# Fitting a minibinder to ribonuclease VapC

How can a small protein hold a surface where oily side chains lie among arginines and acids? It has to cover the nonpolar groups while leaving charges and backbone groups with partners or water. Here that surface belongs to the bacterial ribonuclease VapC, and the binder has 76 residues.

Target: MFLVDTSVWVSILRDRTGMARECFERVVGDEPVFLSRFTQMELLQGCRDQREWVLLQTHLQEQDYAELSEYAWTQAARIYYDLRRRGLTVRSSIDCCIAQLAIERRLALVHSDRDFEAIQQVRALSCVRFSCI

Starting binder: QRNLSRSGRRALRMLDDLQELSAEMEREKLAAAESPEEASRVRKAYEGYDPREGPTAGMSPEDAAGYEAFLRRLRQ

Predicted structure:
Amino acid sequence: MFLVDTSVWVSILRDRTGMARECFERVVGDEPVFLSRFTQMELLQGCRDQREWVLLQTHLQEQDYAELSEYAWTQAARIYYDLRRRGLTVRSSIDCCIAQLAIERRLALVHSDRDFEAIQQVRALSCVRFSCI
Amino acid sequence: QRNLSRSGRRALRMLDDLQELSAEMEREKLAAAESPEEASRVRKAYEGYDPREGPTAGMSPEDAAGYEAFLRRLRQ
Repeated sequence: MFLVDTSVWVSILRDRTGMARECFERVVGDEPVFLSRFTQMELLQGCRDQREWVLLQTHLQEQDYAELSEYAWTQAARIYYDLRRRGLTVRSSIDCCIAQLAIERRLALVHSDRDFEAIQQVRALSCVRFSCI
Repeated sequence: QRNLSRSGRRALRMLDDLQELSAEMEREKLAAAESPEEASRVRKAYEGYDPREGPTAGMSPEDAAGYEAFLRRLRQ
């Protein structure tokens, strides 16, 4: 079962050739696909007008979500803290939350963001790097 | 055609419908553009979608680096 990061959805959306879409299909196969609530928020916040908002909100209501536990926020903060102490940086604490979500729900994270590779240095995060473009 | 799960198919349908709408919106705005500068702004707005850039979204690389340097100073 997969948790798919926003970076993968963005890669597919930006690729007019269809190659990223086909690569995604090969990666996930017939396994269930989950989104985070961060992906829900990130896709909606990028809408350029009301028509995109209505379309996305309707589709996002139908998706399958993995949810953070009440304890995940502290653990995500600890991931960020541990990275800093090793001289590693991530651009967003959201990536730490997504990593924690994948860990506690035992999902393989599909991503195209090097921040998750940095997180793998401090946590046992199962990743598939999406690099098909 | 593909052996996707139900959840995989729903996710890709969302992206397909969004891509179709975005292309329609770009065509409409380009057709309404009254100058090369306006058309250039429209093309840039629909060039790509990356909400993950956070507070530096839409900044040049130089401006984003400046903002990040500012944040580092606050952490001192």

All structures and outcomes are computed, and no experiment backs them. The binder's first helix lies along the target, and a loop after its second helix adds contacts. Each trial makes its swaps in the current lead, initially the starting binder.

## S7R+G8Y

Does S7R+G8Y compromise predicted binding? Yes, severely. Binder S7, in the first helix, hydrogen-bonds to the backbone of target V33. Arginine trades that bond for a salt bridge with target D64, while the tyrosine meets target V28. Neighbouring binder L4 and S5 lose contacts, suggesting crowding.

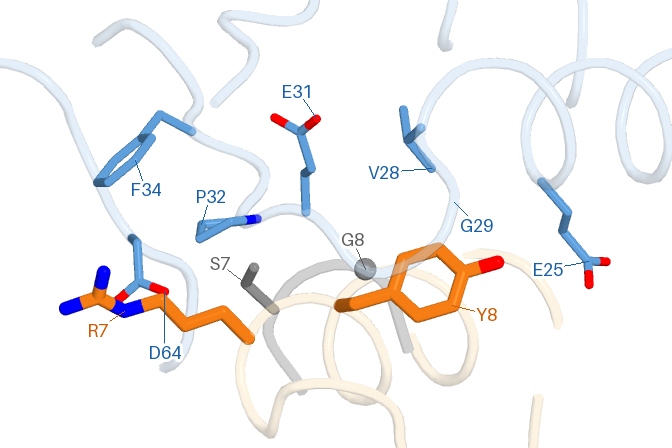
S7R+G8Y near target V28, P32 and D64, with old side chains gray, new ones orange and target residues blue. Each close-up shows one of several predicted models, with close polar atoms joined by dashes; the description keeps to bonds found in a majority of the models.

## S7Y+D50I

Is S7Y+D50I a predicted gain, loss or wash? A loss. Tyrosine lies against target P32, V33 and D64 but lacks serine's backbone bond. In the loop, isoleucine gives up aspartate's contact with target V10, and binder P51 loses contacts too. Either swap could be responsible.

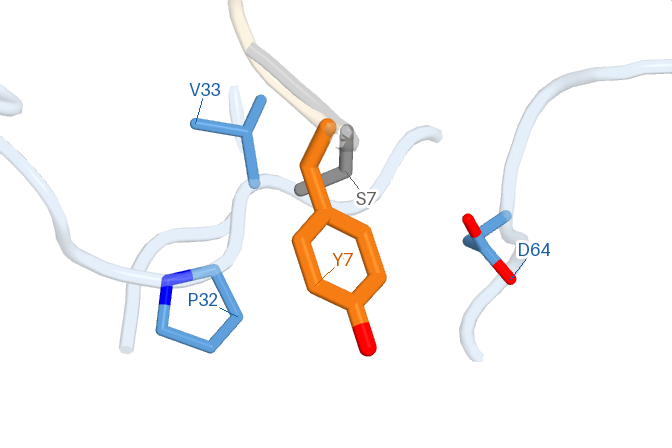
S7Y beside target P32, V33 and D64.

## G48T+E53Y+A57S

Is modelled binding enhanced by G48T+E53Y+A57S? Yes, and this becomes the current lead. Position 48, ending the second helix, still only grazes target R14, and the two loop positions have no lasting contact. Elsewhere, binder P51 gains a backbone hydrogen bond with target G46, and binder M25 and Y49 meet target R48, though some contacts go. The benefit may be indirect, through loop shape.

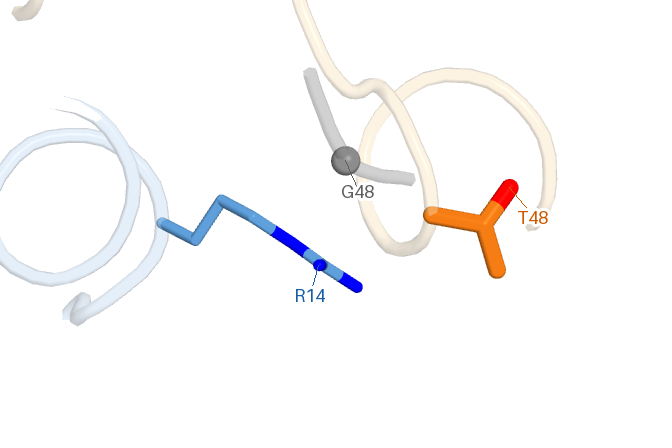
G48T beside target R14.

## L4N+D16E

Does L4N+D16E reduce predicted affinity? Yes. Binder L4, just before the first helix, rests on target E25, and polar asparagine loses that contact. Glutamate at 16 keeps the salt bridge to target R21, so the leucine's removal seems the likelier cause.

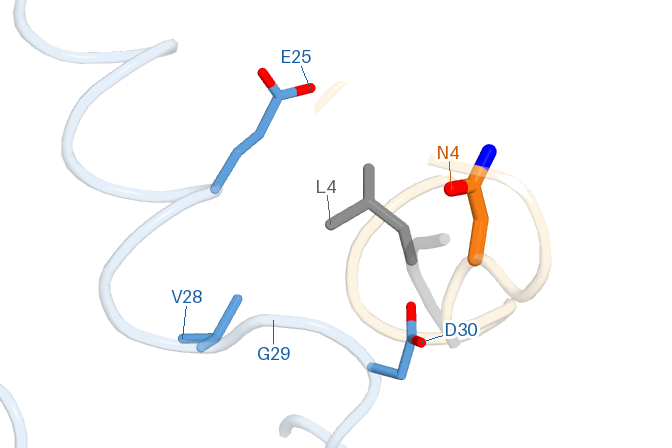
L4N near target E25, V28 and D30.

## Y46F+M59L

What is the verdict on Y46F+M59L? Neutral: predicted binding is flat. Binder Y46, in the second helix, leans on target R48, which phenylalanine only brushes, so this contact looks dispensable. Neither residue at loop position 59 engages the target.

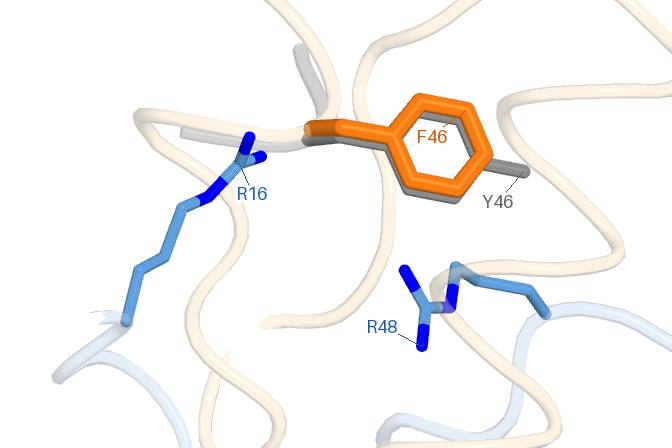
Y46F near target R16 and R48.

## E26D+E28L+D50Q

Does E26D+E28L+D50Q compromise modelled binding? Yes, heavily. Aspartate at 26 keeps the salt bridge to target R16 and adds one to R48, but leucine cannot replace binder E28's bridge to target R51. Glutamine loses the faint contacts at 50, and the binder shifts. Removing two acids near arginines plausibly contributes.

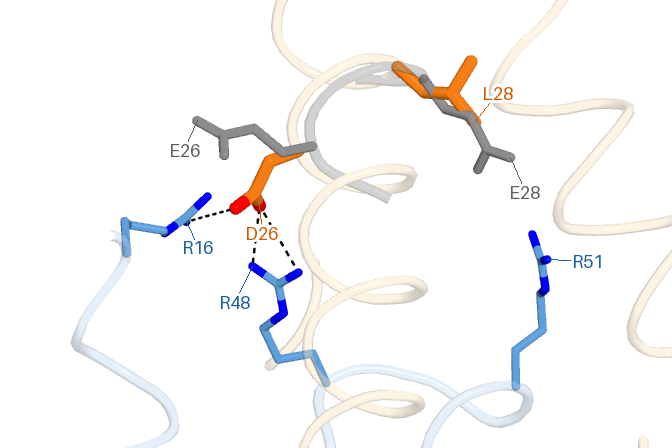
E26D+E28L near target R16, R48 and R51.

## S7L+Y49E+L74Y

Gain, loss or wash for S7L+Y49E+L74Y? A large predicted loss. Leucine touches target P32 but has no hydroxyl for the V33 backbone. Glutamate gives up binder Y49's hydrogen bond to target G46 and its packing on G46 and R48. In the third helix, position 74 loses a backbone bond to target R91. The binder moves, and the blame cannot be divided.

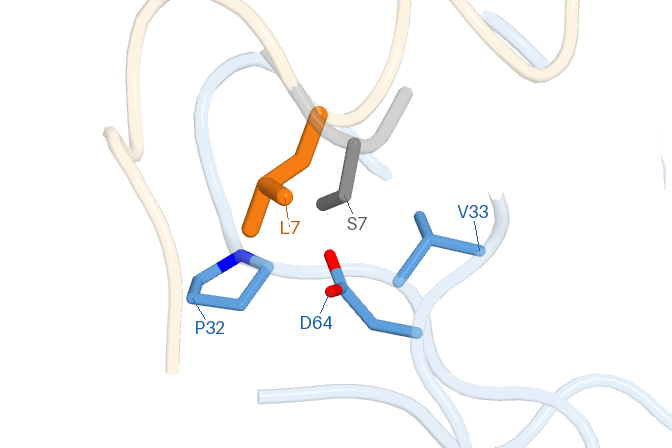
S7L near target P32, V33 and D64.

## L12W+D17N+Y49D

Does L12W+D17N+Y49D enhance predicted binding? No, it diminishes it. Binder L12 fits against target R21, F24 and E25, whereas bulkier tryptophan keeps only R21. Asparagine preserves the hydrogen bond to target H59 but loses L55. Aspartate retains none of Y49's contacts, and the binder shifts, again suggesting that an acid cannot replace this ring.

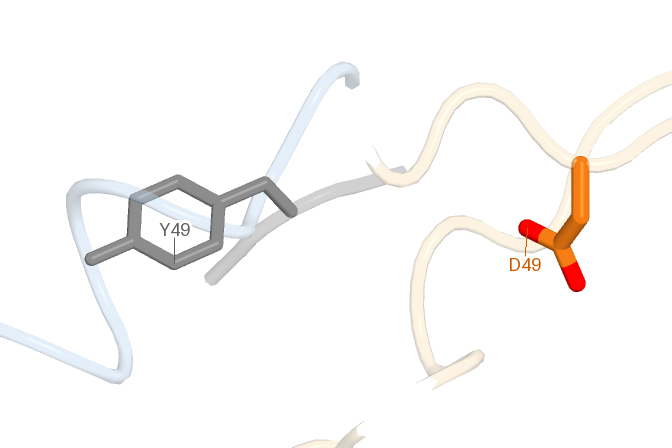
Y49D, with the old binder laid onto the new pose and no target residue close enough to draw.

## L4F+E47D

Does L4F+E47D lower the computed affinity? No, it stays about the same. Phenylalanine keeps leucine's contact with target E25 and adds F24 and V28. Aspartate, in the second helix, gains a backbone hydrogen bond to target R14. The extra contacts bring no evident benefit, so the current lead stays.

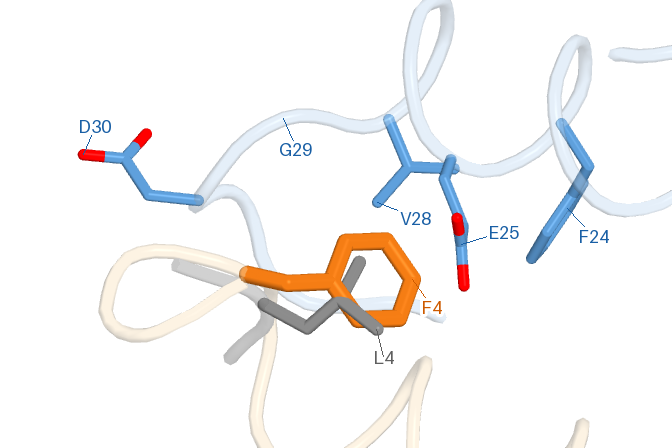
L4F beside target F24, E25 and V28.

## Q19I+D50M

How does Q19I+D50M fare? Unfavourably: predicted binding falls. Binder Q19 hydrogen-bonds to the backbone of target I12 and touches L13, and isoleucine can only do the latter. Methionine reaches target L13 and R14, but the binder shifts and its P51 leaves target V10 and L43. The added oily contact apparently fails to compensate.

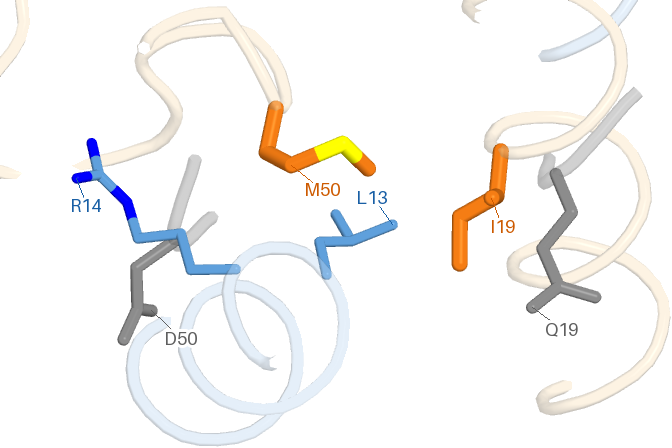
Q19I+D50M near target L13 and R14, with the old binder laid onto the new pose.

## L18I+L74M

Does L18I+L74M compromise predicted binding? No, it roughly matches the current lead. In the middle of the first helix, isoleucine keeps leucine's contacts with target L13 and L56 and adds L55, as suits a similarly sized nonpolar group. Methionine retains the backbone bond to target R91.

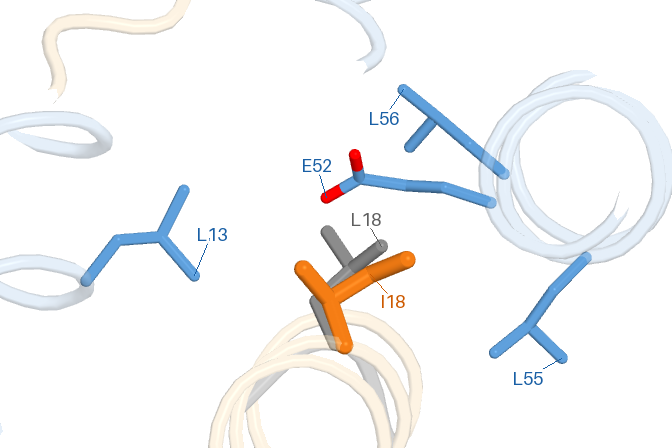
L18I among target L13, L55 and L56.

## D17L+Y46Q+Q76W

Is D17L+Y46Q+Q76W a gain, loss or wash? A predicted loss. Leucine packs against target L55, L56 and H59 but forfeits aspartate's hydrogen bond to H59. Glutamine leaves target R48, and the terminal tryptophan loses a faint touch with R91. Since Y46F loosened the R48 contact harmlessly, the missing hydrogen bond is a reasonable suspect.

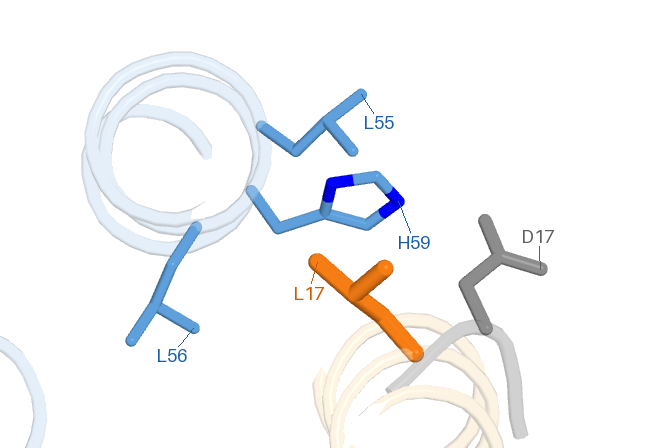
D17L beside target L55, L56 and H59.

## L4E+G8E+L15Y

Is predicted binding enhanced by L4E+G8E+L15Y? No, it is diminished. Position 4 loses its packing on target E25, while glutamate at 8 touches target V28 and V33 but brings a like charge near E25. Binder L15 nestles among target W9, I12 and L13, and tyrosine loses L13. Repulsion and poorer fit may both matter.

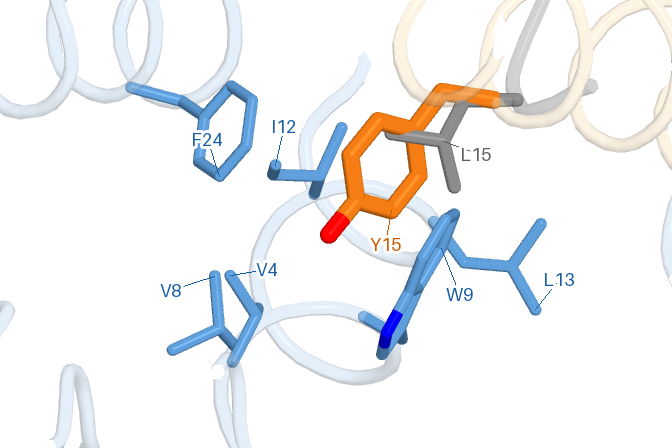
L15Y among target W9, I12 and L13.

## R13L+G54L+P55L

Does R13L+G54L+P55L reduce modelled affinity? No, it leaves it about level. Position 13 skims target H59 either way. In the loop, leucine at 54 settles on target G46, while position 55 loses target R48 and binder P51 loses its backbone bond to G46. These changes may offset each other.

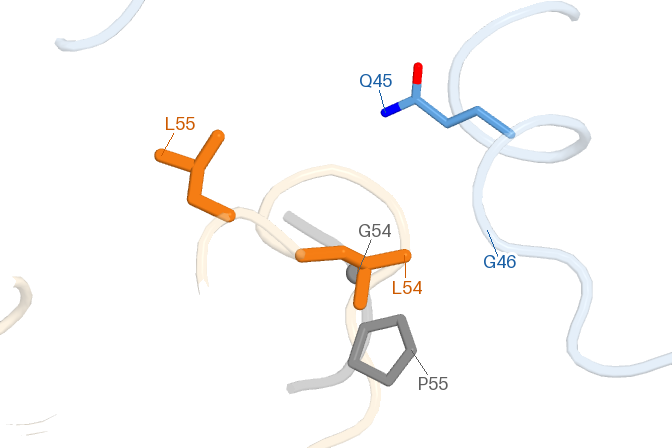
G54L+P55L near target Q45 and G46, with the old binder laid onto the new pose.

## G8A+L74M

What verdict does G8A+L74M earn? Neutral, with predicted binding flat. Alanine's methyl group rests on target V33, which glycine scarcely reaches, so a small side chain seems to fit. Methionine only grazes target R91 this time, suggesting that the backbone bond there matters little.

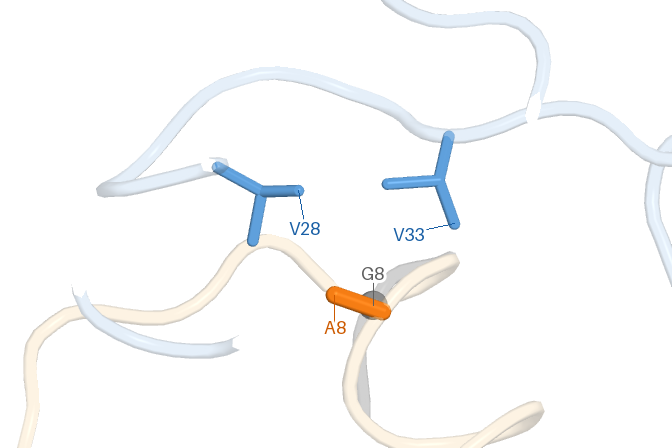
G8A beside target V28 and V33.

## R10Q+M14E

Does R10Q+M14E compromise predicted binding? Yes, greatly. Binder R10 forms a salt bridge with target D64 and hydrogen bonds with E62 and Q63, and glutamine keeps none of them. Binder M14 lies against target L56, H59, L60 and Q63. Glutamate abandons that packing and sits near target E62, which should repel it. The binder shifts, and both swaps probably contribute.

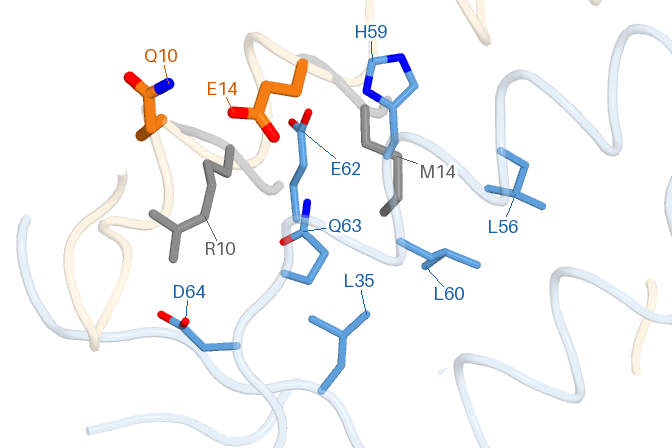
R10Q+M14E near target L56, H59, L60, E62 and D64.

## K29Q+R41W

Gain, loss or wash for K29Q+R41W? A predicted gain, which makes it the current lead. These positions, in the first and second helices, have no lasting target contact before or after. Binder D50 gains packing on target V10, and P51 on G46, while a few other contacts go. Shedding two positive charges might help near the target's arginines, but the contacts do not explain the result.

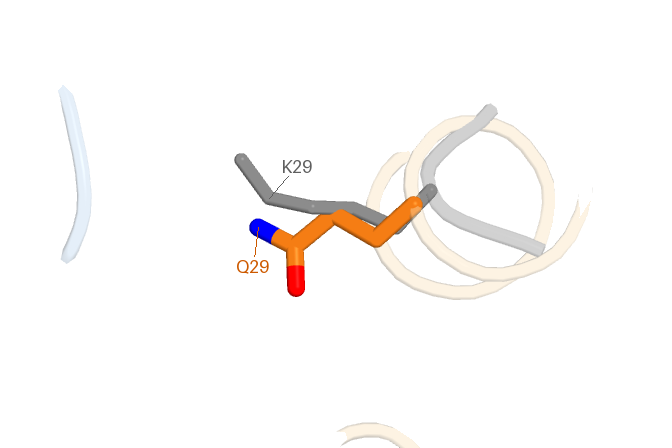
K29Q, with no target residue close enough to draw.

## What does VapC want from a binder?

The best design carries G48T+E53Y+A57S and K29Q+R41W, and is predicted to bind far better than the starting binder.

Final binder: QRNLSRSGRRALRMLDDLQELSAEMEREQLAAAESPEEASWVRKAYETYDPRYGPTSGMSPEDAAGYEAFLRRLRQ

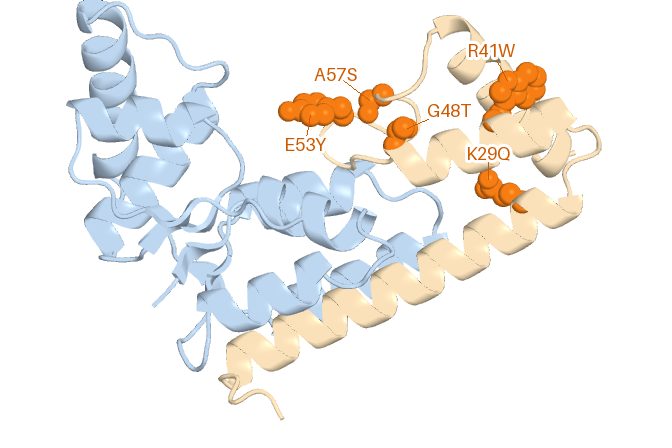
The final complex, with the target pale blue, the binder pale orange and side chains that differ from the start as orange spheres.

Both gains come from positions with little or no target contact, and because swaps come in groups, each position's role is an inference. The predictions favour a first helix with nonpolar binder L12, M14, L15 and L18 covering target W9, I12, L13, F24, L56 and L60. They also favour leucine or phenylalanine at binder position 4, a small residue at 8, and Y49 and P51 holding the loop against target G46.

Polar groups do best with specific partners: binder S7 and Q19 with the backbone of target V33 and I12, binder R10 with target D64, and binder D17 with target H59. Acids at binder positions 16, 26, 28 and 50 pair with target R21, R16, R51 and R14, respectively.

The predictions disfavour bulk at binder position 7, large rings at 12 or 15, acids at 8, 14 or 49, and trading a hydrogen bond or salt bridge for extra oily contact.